Residue replacements in a minibinder against a DUF4936 domain-containing protein

The target is a DUF4936 domain-containing protein from Rhodocyclales.

Target sequence: MDRSTEPIDFYVYFRLREDIDQQDAAAGILAMQAALARRTGVSGRLMRRRGDPRTWMEIYEAVTDPAGFEHALAETVAEHKLGELLEPGSARHLEQFVQCV

Starting binder sequence: MDELRRAIEAVAEQSGGAIRAYARPDEPLFGLPARAVFAELRRPDGSWRSVLQISMRADDEYADRMLALYLRIALREWEEENQ

Predicted complex (target, then binder):
Amino acid sequence: MDRSTEPIDFYVYFRLREDIDQQDAAAGILAMQAALARRTGVSGRLMRRRGDPRTWMEIYEAVTDPAGFEHALAETVAEHKLGELLEPGSARHLEQFVQCV
Amino acid sequence: MDELRRAIEAVAEQSGGAIRAYARPDEPLFGLPARAVFAELRRPDGSWRSVLQISMRADDEYADRMLALYLRIALREWEEENQ
């Protein structure tokens, strides 16, 4: 099999605003992830930083069409207004990783 | 870079100044330089509301294209709300 392109794992982490109900925030992000999964076939996970309950991370593994996925992620996040969940002045941090072997 | 600069300028022009955008250095991501892009919408009372906040590694030309994409999406959403 020709593996000229490698799967990419996407990690998006951010800090939630203080004055939001975390159950509501989680429901909103999970709804976004469900819509994204319908569009891309990529299931997301949602994690909270141990010891820092306002720092959360979305995880999307084994993405084989990274440009298409990034476009769909950006659109779906905007449609679900996830920027409104963030600590003022902060941003969503996007990282991409590949396996070493 | 050039694509991000053009996107920042275009958002301000196409919204008639109702959206402004800027980029700044951000805290390094795993020791590598990062850049954050922000966009704000002007309310009728003259105050500004944040509508985009995204950060990526600064030295990656691909990341700059993605930041520009986020700006274009924000403009499209603003245009739909203001029709």

All structures and binding changes described here are computational predictions, not measurements.

Variant 1. Replacing Tyr70 with His, in the binder's second helix, is predicted to improve binding. Tyrosine rests against target Ala74. Histidine keeps that contact and adds a hydrogen bond to target Glu70, suggesting that its smaller, polar ring suits this acidic neighbor. Binder Leu29 also gains contact with target Tyr13. This variant becomes the current lead.

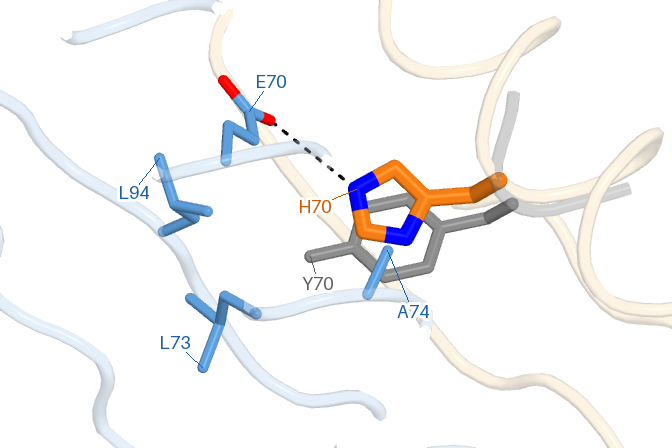
Tyr70 to His near target Glu70 and Ala74, with the old side chain in gray, the new one in orange and target residues in blue. Dashes in these pictures mark polar contacts in a single prediction; the text goes by what most predictions agree on, which may be fewer bonds.

Variant 2. Arg24 to Phe, Phe30 to Gln and Ala36 to Ser together give a poorer predicted binder, with no reliable placement on the target. In the current lead, binder Arg24 hydrogen-bonds to the backbone of target Gly89, the binder's loop residue Phe30 lies against target Phe97, and binder Ala36 makes no consistent contact. Losing either the donor or the aromatic ring could matter.

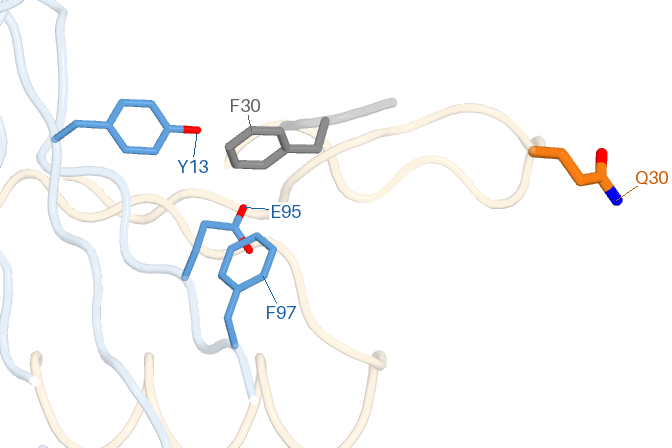
Phe30 to Gln, laid onto the earlier design's pose, with target Tyr13, Glu95 and Phe97.

Variant 3. Phe30 to Trp, Ser55 to Asn and Met66 to His are jointly computed to be strongly unfavorable, and the binding mode becomes uncertain. In the current lead, Ser55 of the binder's third strand pairs with the backbone of target Arg92 and Leu94 and hydrogen-bonds to target His93. Binder Phe30 and Met66 touch target Phe97 and Glu70, respectively. No single replacement can be blamed.

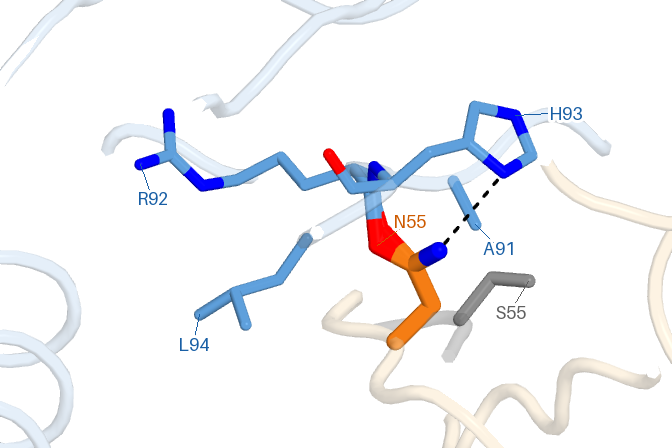
Ser55 to Asn beside target Ala91, Arg92, His93 and Leu94.

Variant 4. The combination of Asp26 to Leu, Ile54 to Trp and Ser55 to His underperforms badly in silico and yields no dependable complex. Leucine cannot form the hydrogen bond from binder Asp26 to target His93. The other replacements put bulky rings on the pairing strand, where Ile54 meets target Arg92, so crowding may also contribute.

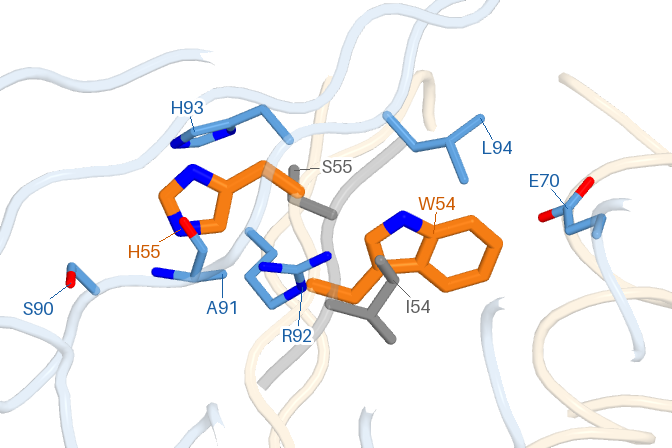
Ser55 to His and Ile54 to Trp, laid onto the earlier design's pose, with target Glu70 and Ser90 through Leu94.

Variant 5. Glu77 to Arg, in the binder's second helix, makes a better predicted binder. The glutamate touches target Ala78 but sits close to the like charge of target Glu79. Arginine lies against both residues, and relief of the repulsion is the likely benefit. The replacement is carried forward.

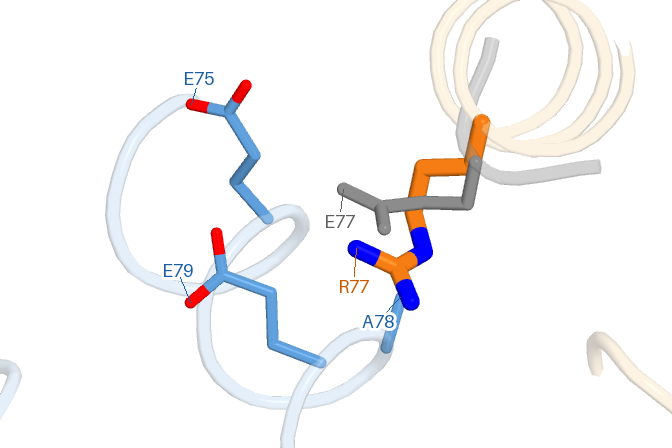
Glu77 to Arg opposite target Glu75, Ala78 and Glu79.

Variant 6. Met66 to Ile, in the same helix, is predicted to improve binding greatly. Both side chains touch target Glu70, so the contact changes lie elsewhere. Binder Arg65 and Arg77 gain salt bridges to target Glu70 and Glu75, respectively, and binder Leu69 reaches target Glu70. Binder Leu29, Phe30 and Tyr62 lose contacts with target Glu95, Phe97 and Glu70, respectively. The shorter, branched side chain may seat the helix more favorably. This variant becomes the current lead.

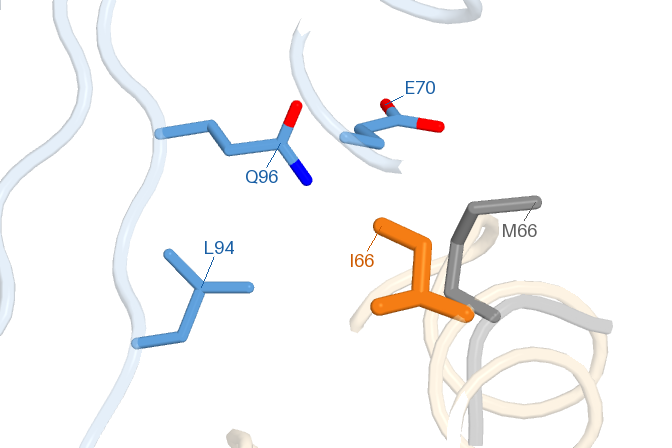
Met66 to Ile near target Glu70, Leu94 and Gln96.

Variant 7. Ser55 to Gln gives a much poorer predicted binder. Glutamine keeps the backbone pairing and the hydrogen bond to target His93. However, binder Asp26 loses its own bond to that histidine, and binder Phe38 leaves target Gly89 and Ser90. A new salt bridge from binder Arg49 to target Glu84 does not compensate. The longer side chain probably disturbs the surrounding fit, consistent with the asparagine and histidine variants.

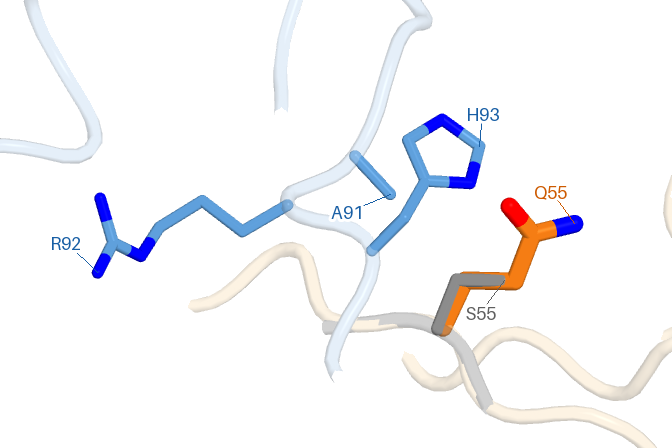
Ser55 to Gln beside target Ala91, Arg92 and His93.

Variant 8. Ile54 to Tyr, on the pairing strand, is computed to be unfavorable. Isoleucine only grazes target Ala91, Arg92 and Leu94. Tyrosine lies against Arg92 and hydrogen-bonds to it, while binder Ile66 gains contact with target Leu94. These added contacts do not explain the result, and the current lead stands.

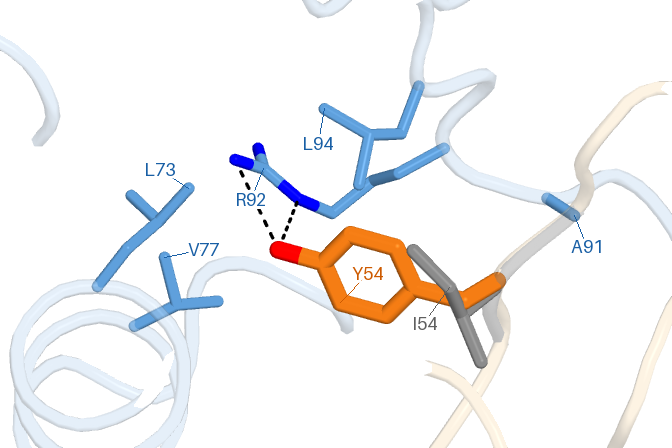
Ile54 to Tyr among target Leu73, Val77, Ala91, Arg92 and Leu94.

Variant 9. Ile73 to Arg is predicted to impair binding severely, leaving no trustworthy model of the complex. From the binder's second helix, Ile73 nestles against target His71, Ala74 and Glu75. Despite the nearby glutamate, this site seems to call for compact hydrophobic bulk rather than a long, charged chain.

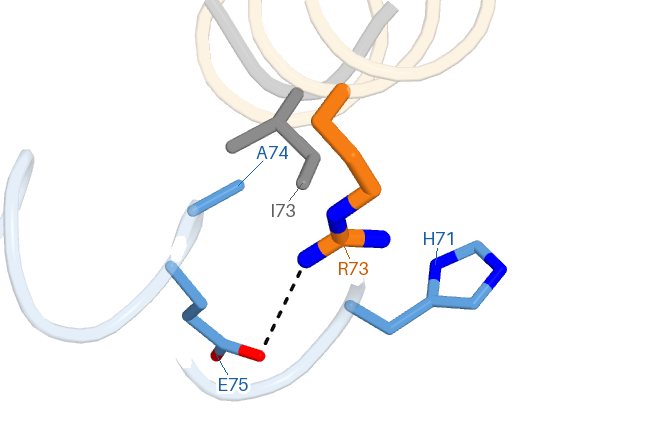
Ile73 to Arg opposite target His71, Ala74 and Glu75.

Variant 10. With Ile54 changed to Lys, the binder underperforms by a wide margin in silico. In place of isoleucine's light contacts, lysine touches target Leu94 and forms a salt bridge with target Glu70. Binder Arg65 and Leu69 lose hold of that glutamate, and binder Arg77 loses its bridge to target Glu75. Lysine may be competing for a partner that the helix already uses. Smaller gains by binder Phe30 and His70 do not offset this.

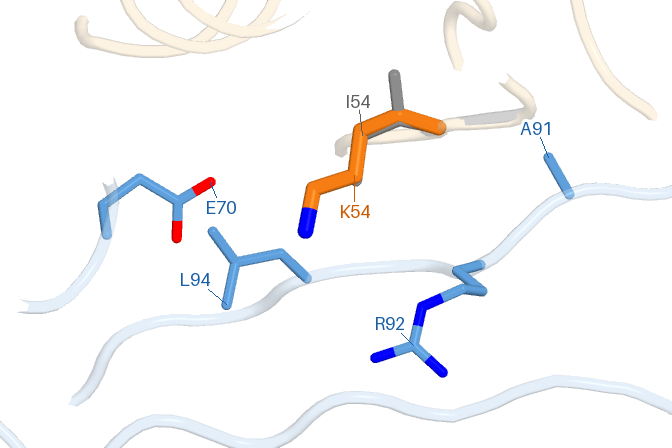
Ile54 to Lys with target Glu70, Ala91, Arg92 and Leu94.

Variant 11. Pro28 to Ser, Ser55 to Gly and Arg77 to Leu together produce a much better predicted binder. Ser28 brushes target Tyr13 and Glu95, whereas proline has no consistent contact. Gly55 keeps the backbone pairing but gives up serine's contacts with target His93. Binder Asp26 now rests against that histidine, while binder Leu29 leaves it and gains a backbone hydrogen bond to target Tyr13. Leu77 touches target Glu79 without arginine's salt bridge, so positive charge appears dispensable there. Removing the proline and the serine side chain may let the loop settle, but no replacement is isolated. All three are carried forward.

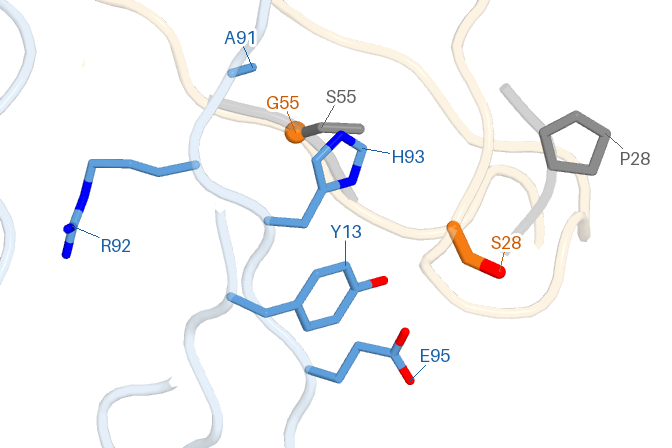
Ser55 to Gly and Pro28 to Ser with target Tyr13, Ala91, Arg92, His93 and Glu95.

Variant 12. Ser28 to Leu, Gln53 to Arg and Arg65 to Phe are together computed to be highly unfavorable. Leu28 meets target Tyr13 and His93, and Arg53 adds hydrogen bonds to the backbone of target Gly83, Leu86, Glu87 and Ser90. Phe65, however, forfeits the salt bridge to target Glu70. Binder Leu69 also leaves that glutamate, and binder Asp26 no longer rests against target His93. These losses may outweigh the gains.

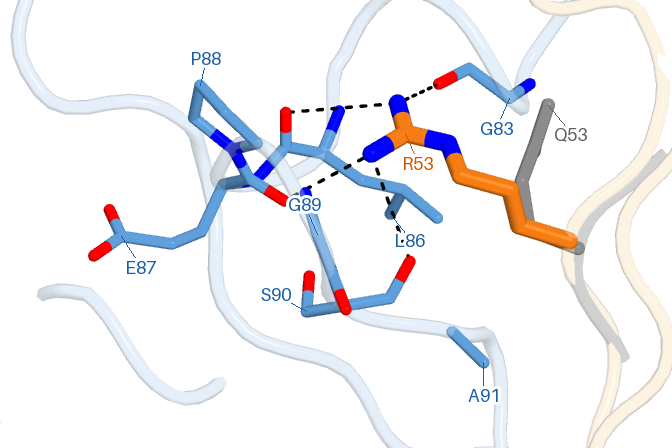
Gln53 to Arg beside target Gly83 and Leu86 through Ala91.

Variant 13. Glu27 to Gln, Ser28 to Ala and Ala36 to Phe are predicted to impair binding as a set. Binder positions 27 and 28 remain at the fringe of the interface. On the second strand, Phe36 reaches target Ala91 and His93, while binder Asp26 loses His93 and binder Phe38 loses target Ser90. The new ring may displace these neighbors, a cost that a hydrogen bond gained between binder Asp60 and target Gln96 does not cover.

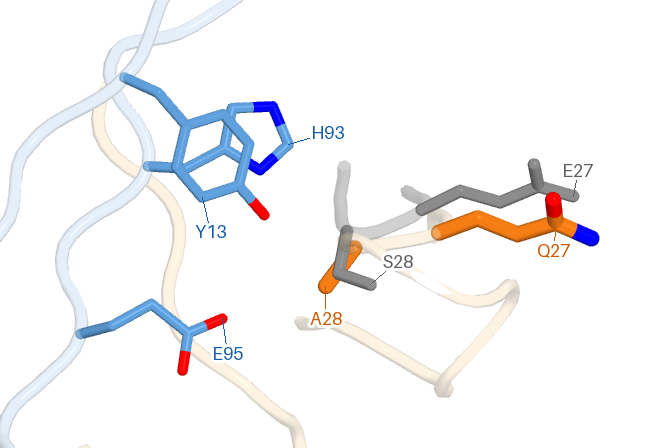
Ser28 to Ala and Glu27 to Gln near target Tyr13, His93 and Glu95.

Variant 14. Ala36 to Pro underperforms markedly in silico. Both residues only skim target Ala91, but proline lacks a backbone NH and may distort the binder's sheet. Binder Asp26 loses target His93, and binder Leu29 loses its backbone bond to target Tyr13, although its loop finds other contacts. Binder Asp60 also approaches the like charge of target Glu95.

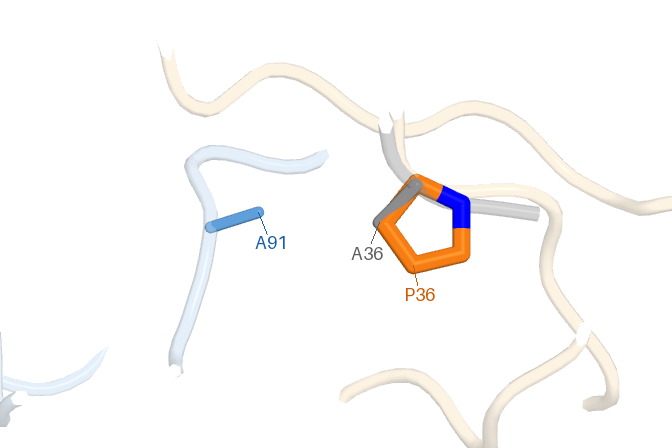
Ala36 to Pro next to target Ala91.

Variant 15. Phe38 to His, Ile66 to Thr and Ile73 to Lys yield a far poorer predicted binder. His38 retains little of phenylalanine's contact with the target loop from Gly89 to Ala91. Thr66 and Lys73 hydrogen-bond to target Glu70 and His71, respectively, but the salt bridges from binder Arg65 and Arg76 to target Glu70 and Glu75 disappear. Polar groups seem poor substitutes for this hydrophobic set, though their separate effects are unknown.

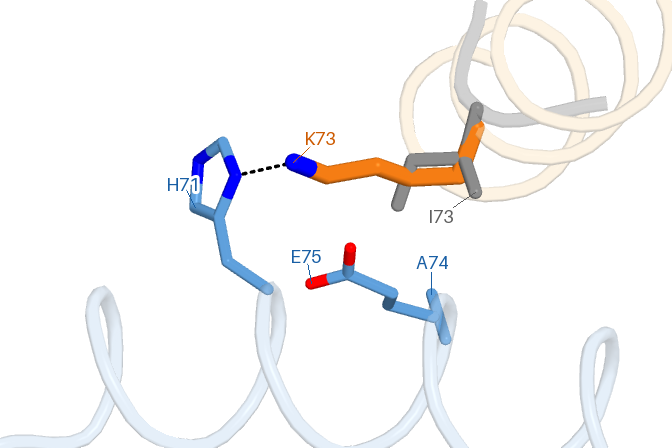
Ile73 to Lys opposite target His71, Ala74 and Glu75.

Variant 16. Gln53 to Val, on the pairing strand, is predicted to impair binding substantially. Valine keeps the backbone bond to target Arg92 and the contact with target Ala91, but no longer reaches target Gly83 or Leu86. Binder Phe38 also loses the target loop. Glutamine's length appears to help hold this end of the interface together.

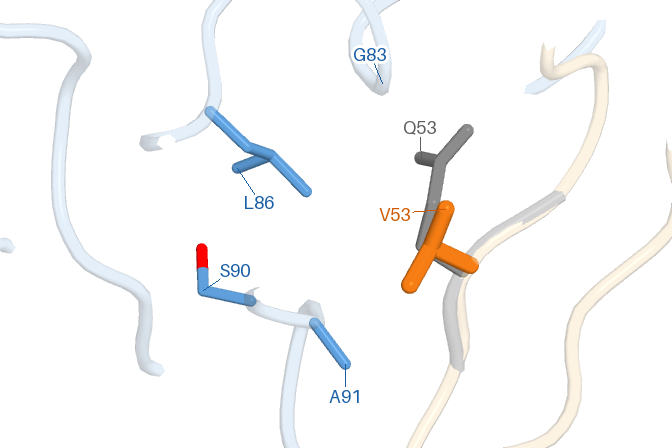
Gln53 to Val with target Gly83, Leu86, Ser90 and Ala91.

Variant 17. Ala34 to Val, on the binder's second strand, leaves predicted binding essentially unchanged. Valine makes fuller contact with target His93, but binder Asp26 stops resting against it. One contact apparently substitutes for the other, and the current lead keeps alanine.

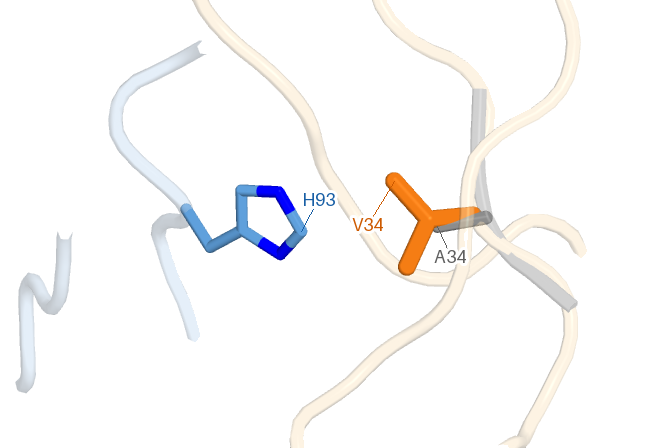
Ala34 to Val next to target His93.

Variant 18. Leu69 to Trp, in the binder's second helix, is computed to be unfavorable. Leucine spans target Glu70 and His71, whereas tryptophan touches only His71. Binder Arg76 gains a hydrogen bond to that histidine, but binder Ile54 loses target Arg92. The large ring may shift the helix and the neighboring strand.

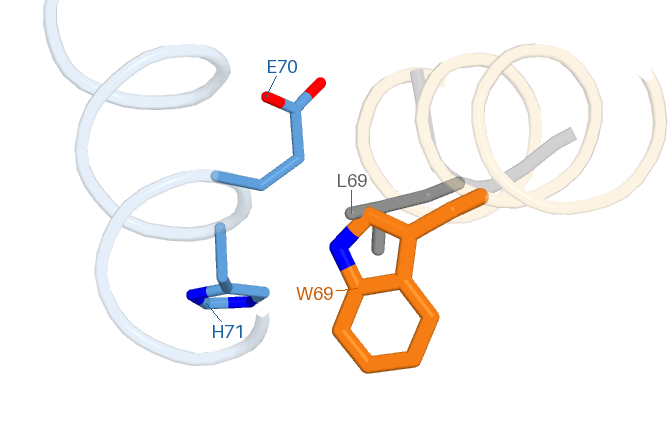
Leu69 to Trp beside target Glu70 and His71.

Variant 19. Glu27 to Asp, on the binder's first strand, gives a poorer predicted binder. Either side chain makes only marginal contact with target His93, so local contacts offer no explanation. Binder Asp60 moves near target Glu95, which may add repulsion.

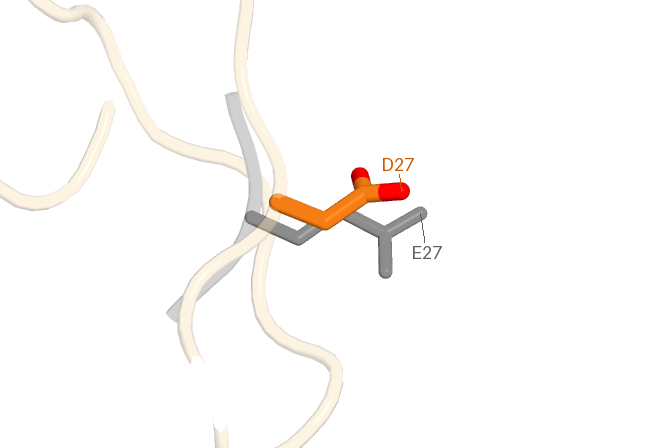
Glu27 to Asp, with no target residue close enough to be drawn.

The best design overall is variant 11, a much better predicted binder than the starting design, with a confidently modelled interface. It carries Pro28 to Ser, Ser55 to Gly, Met66 to Ile, Tyr70 to His and Glu77 to Leu.

Final binder sequence: MDELRRAIEAVAEQSGGAIRAYARPDESLFGLPARAVFAELRRPDGSWRSVLQIGMRADDEYADRILALHLRIALRLWEEENQ

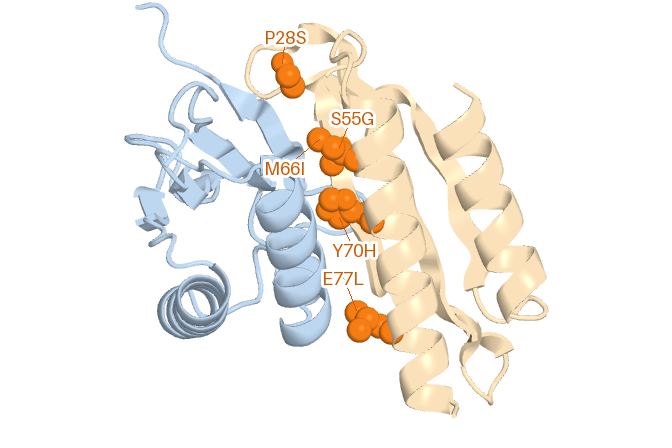
The final complex, with the target in pale blue, the binder in pale orange and side chains that differ from the start as orange spheres.

Against this target, the predictions favor a binder strand paired with the backbone of target Arg92 and Leu94. On that strand, they favor the reach of glutamine at position 53, isoleucine over aromatic or charged residues at 54, and a very small residue at 55. Around it, binder Phe38 covers the target loop from Gly89 to Ala91, binder Asp26 hydrogen-bonds to target His93, and the backbone of binder Leu29 engages target Tyr13.

Along the target's acidic helix, the predictions favor aliphatic side chains at binder positions 66, 69 and 73, with histidine at 70. Binder Arg65 and Arg76 flank these and form salt bridges with target Glu70 and Glu75. Binder position 77 accommodates arginine or leucine, while glutamate there is disfavored near target Glu79. The predictions also argue against proline at binder position 36, bulk at 55 or 69, and positive charge at 54 or 73. A new hydrogen bond or salt bridge is often a poor trade when it costs the contacts around it.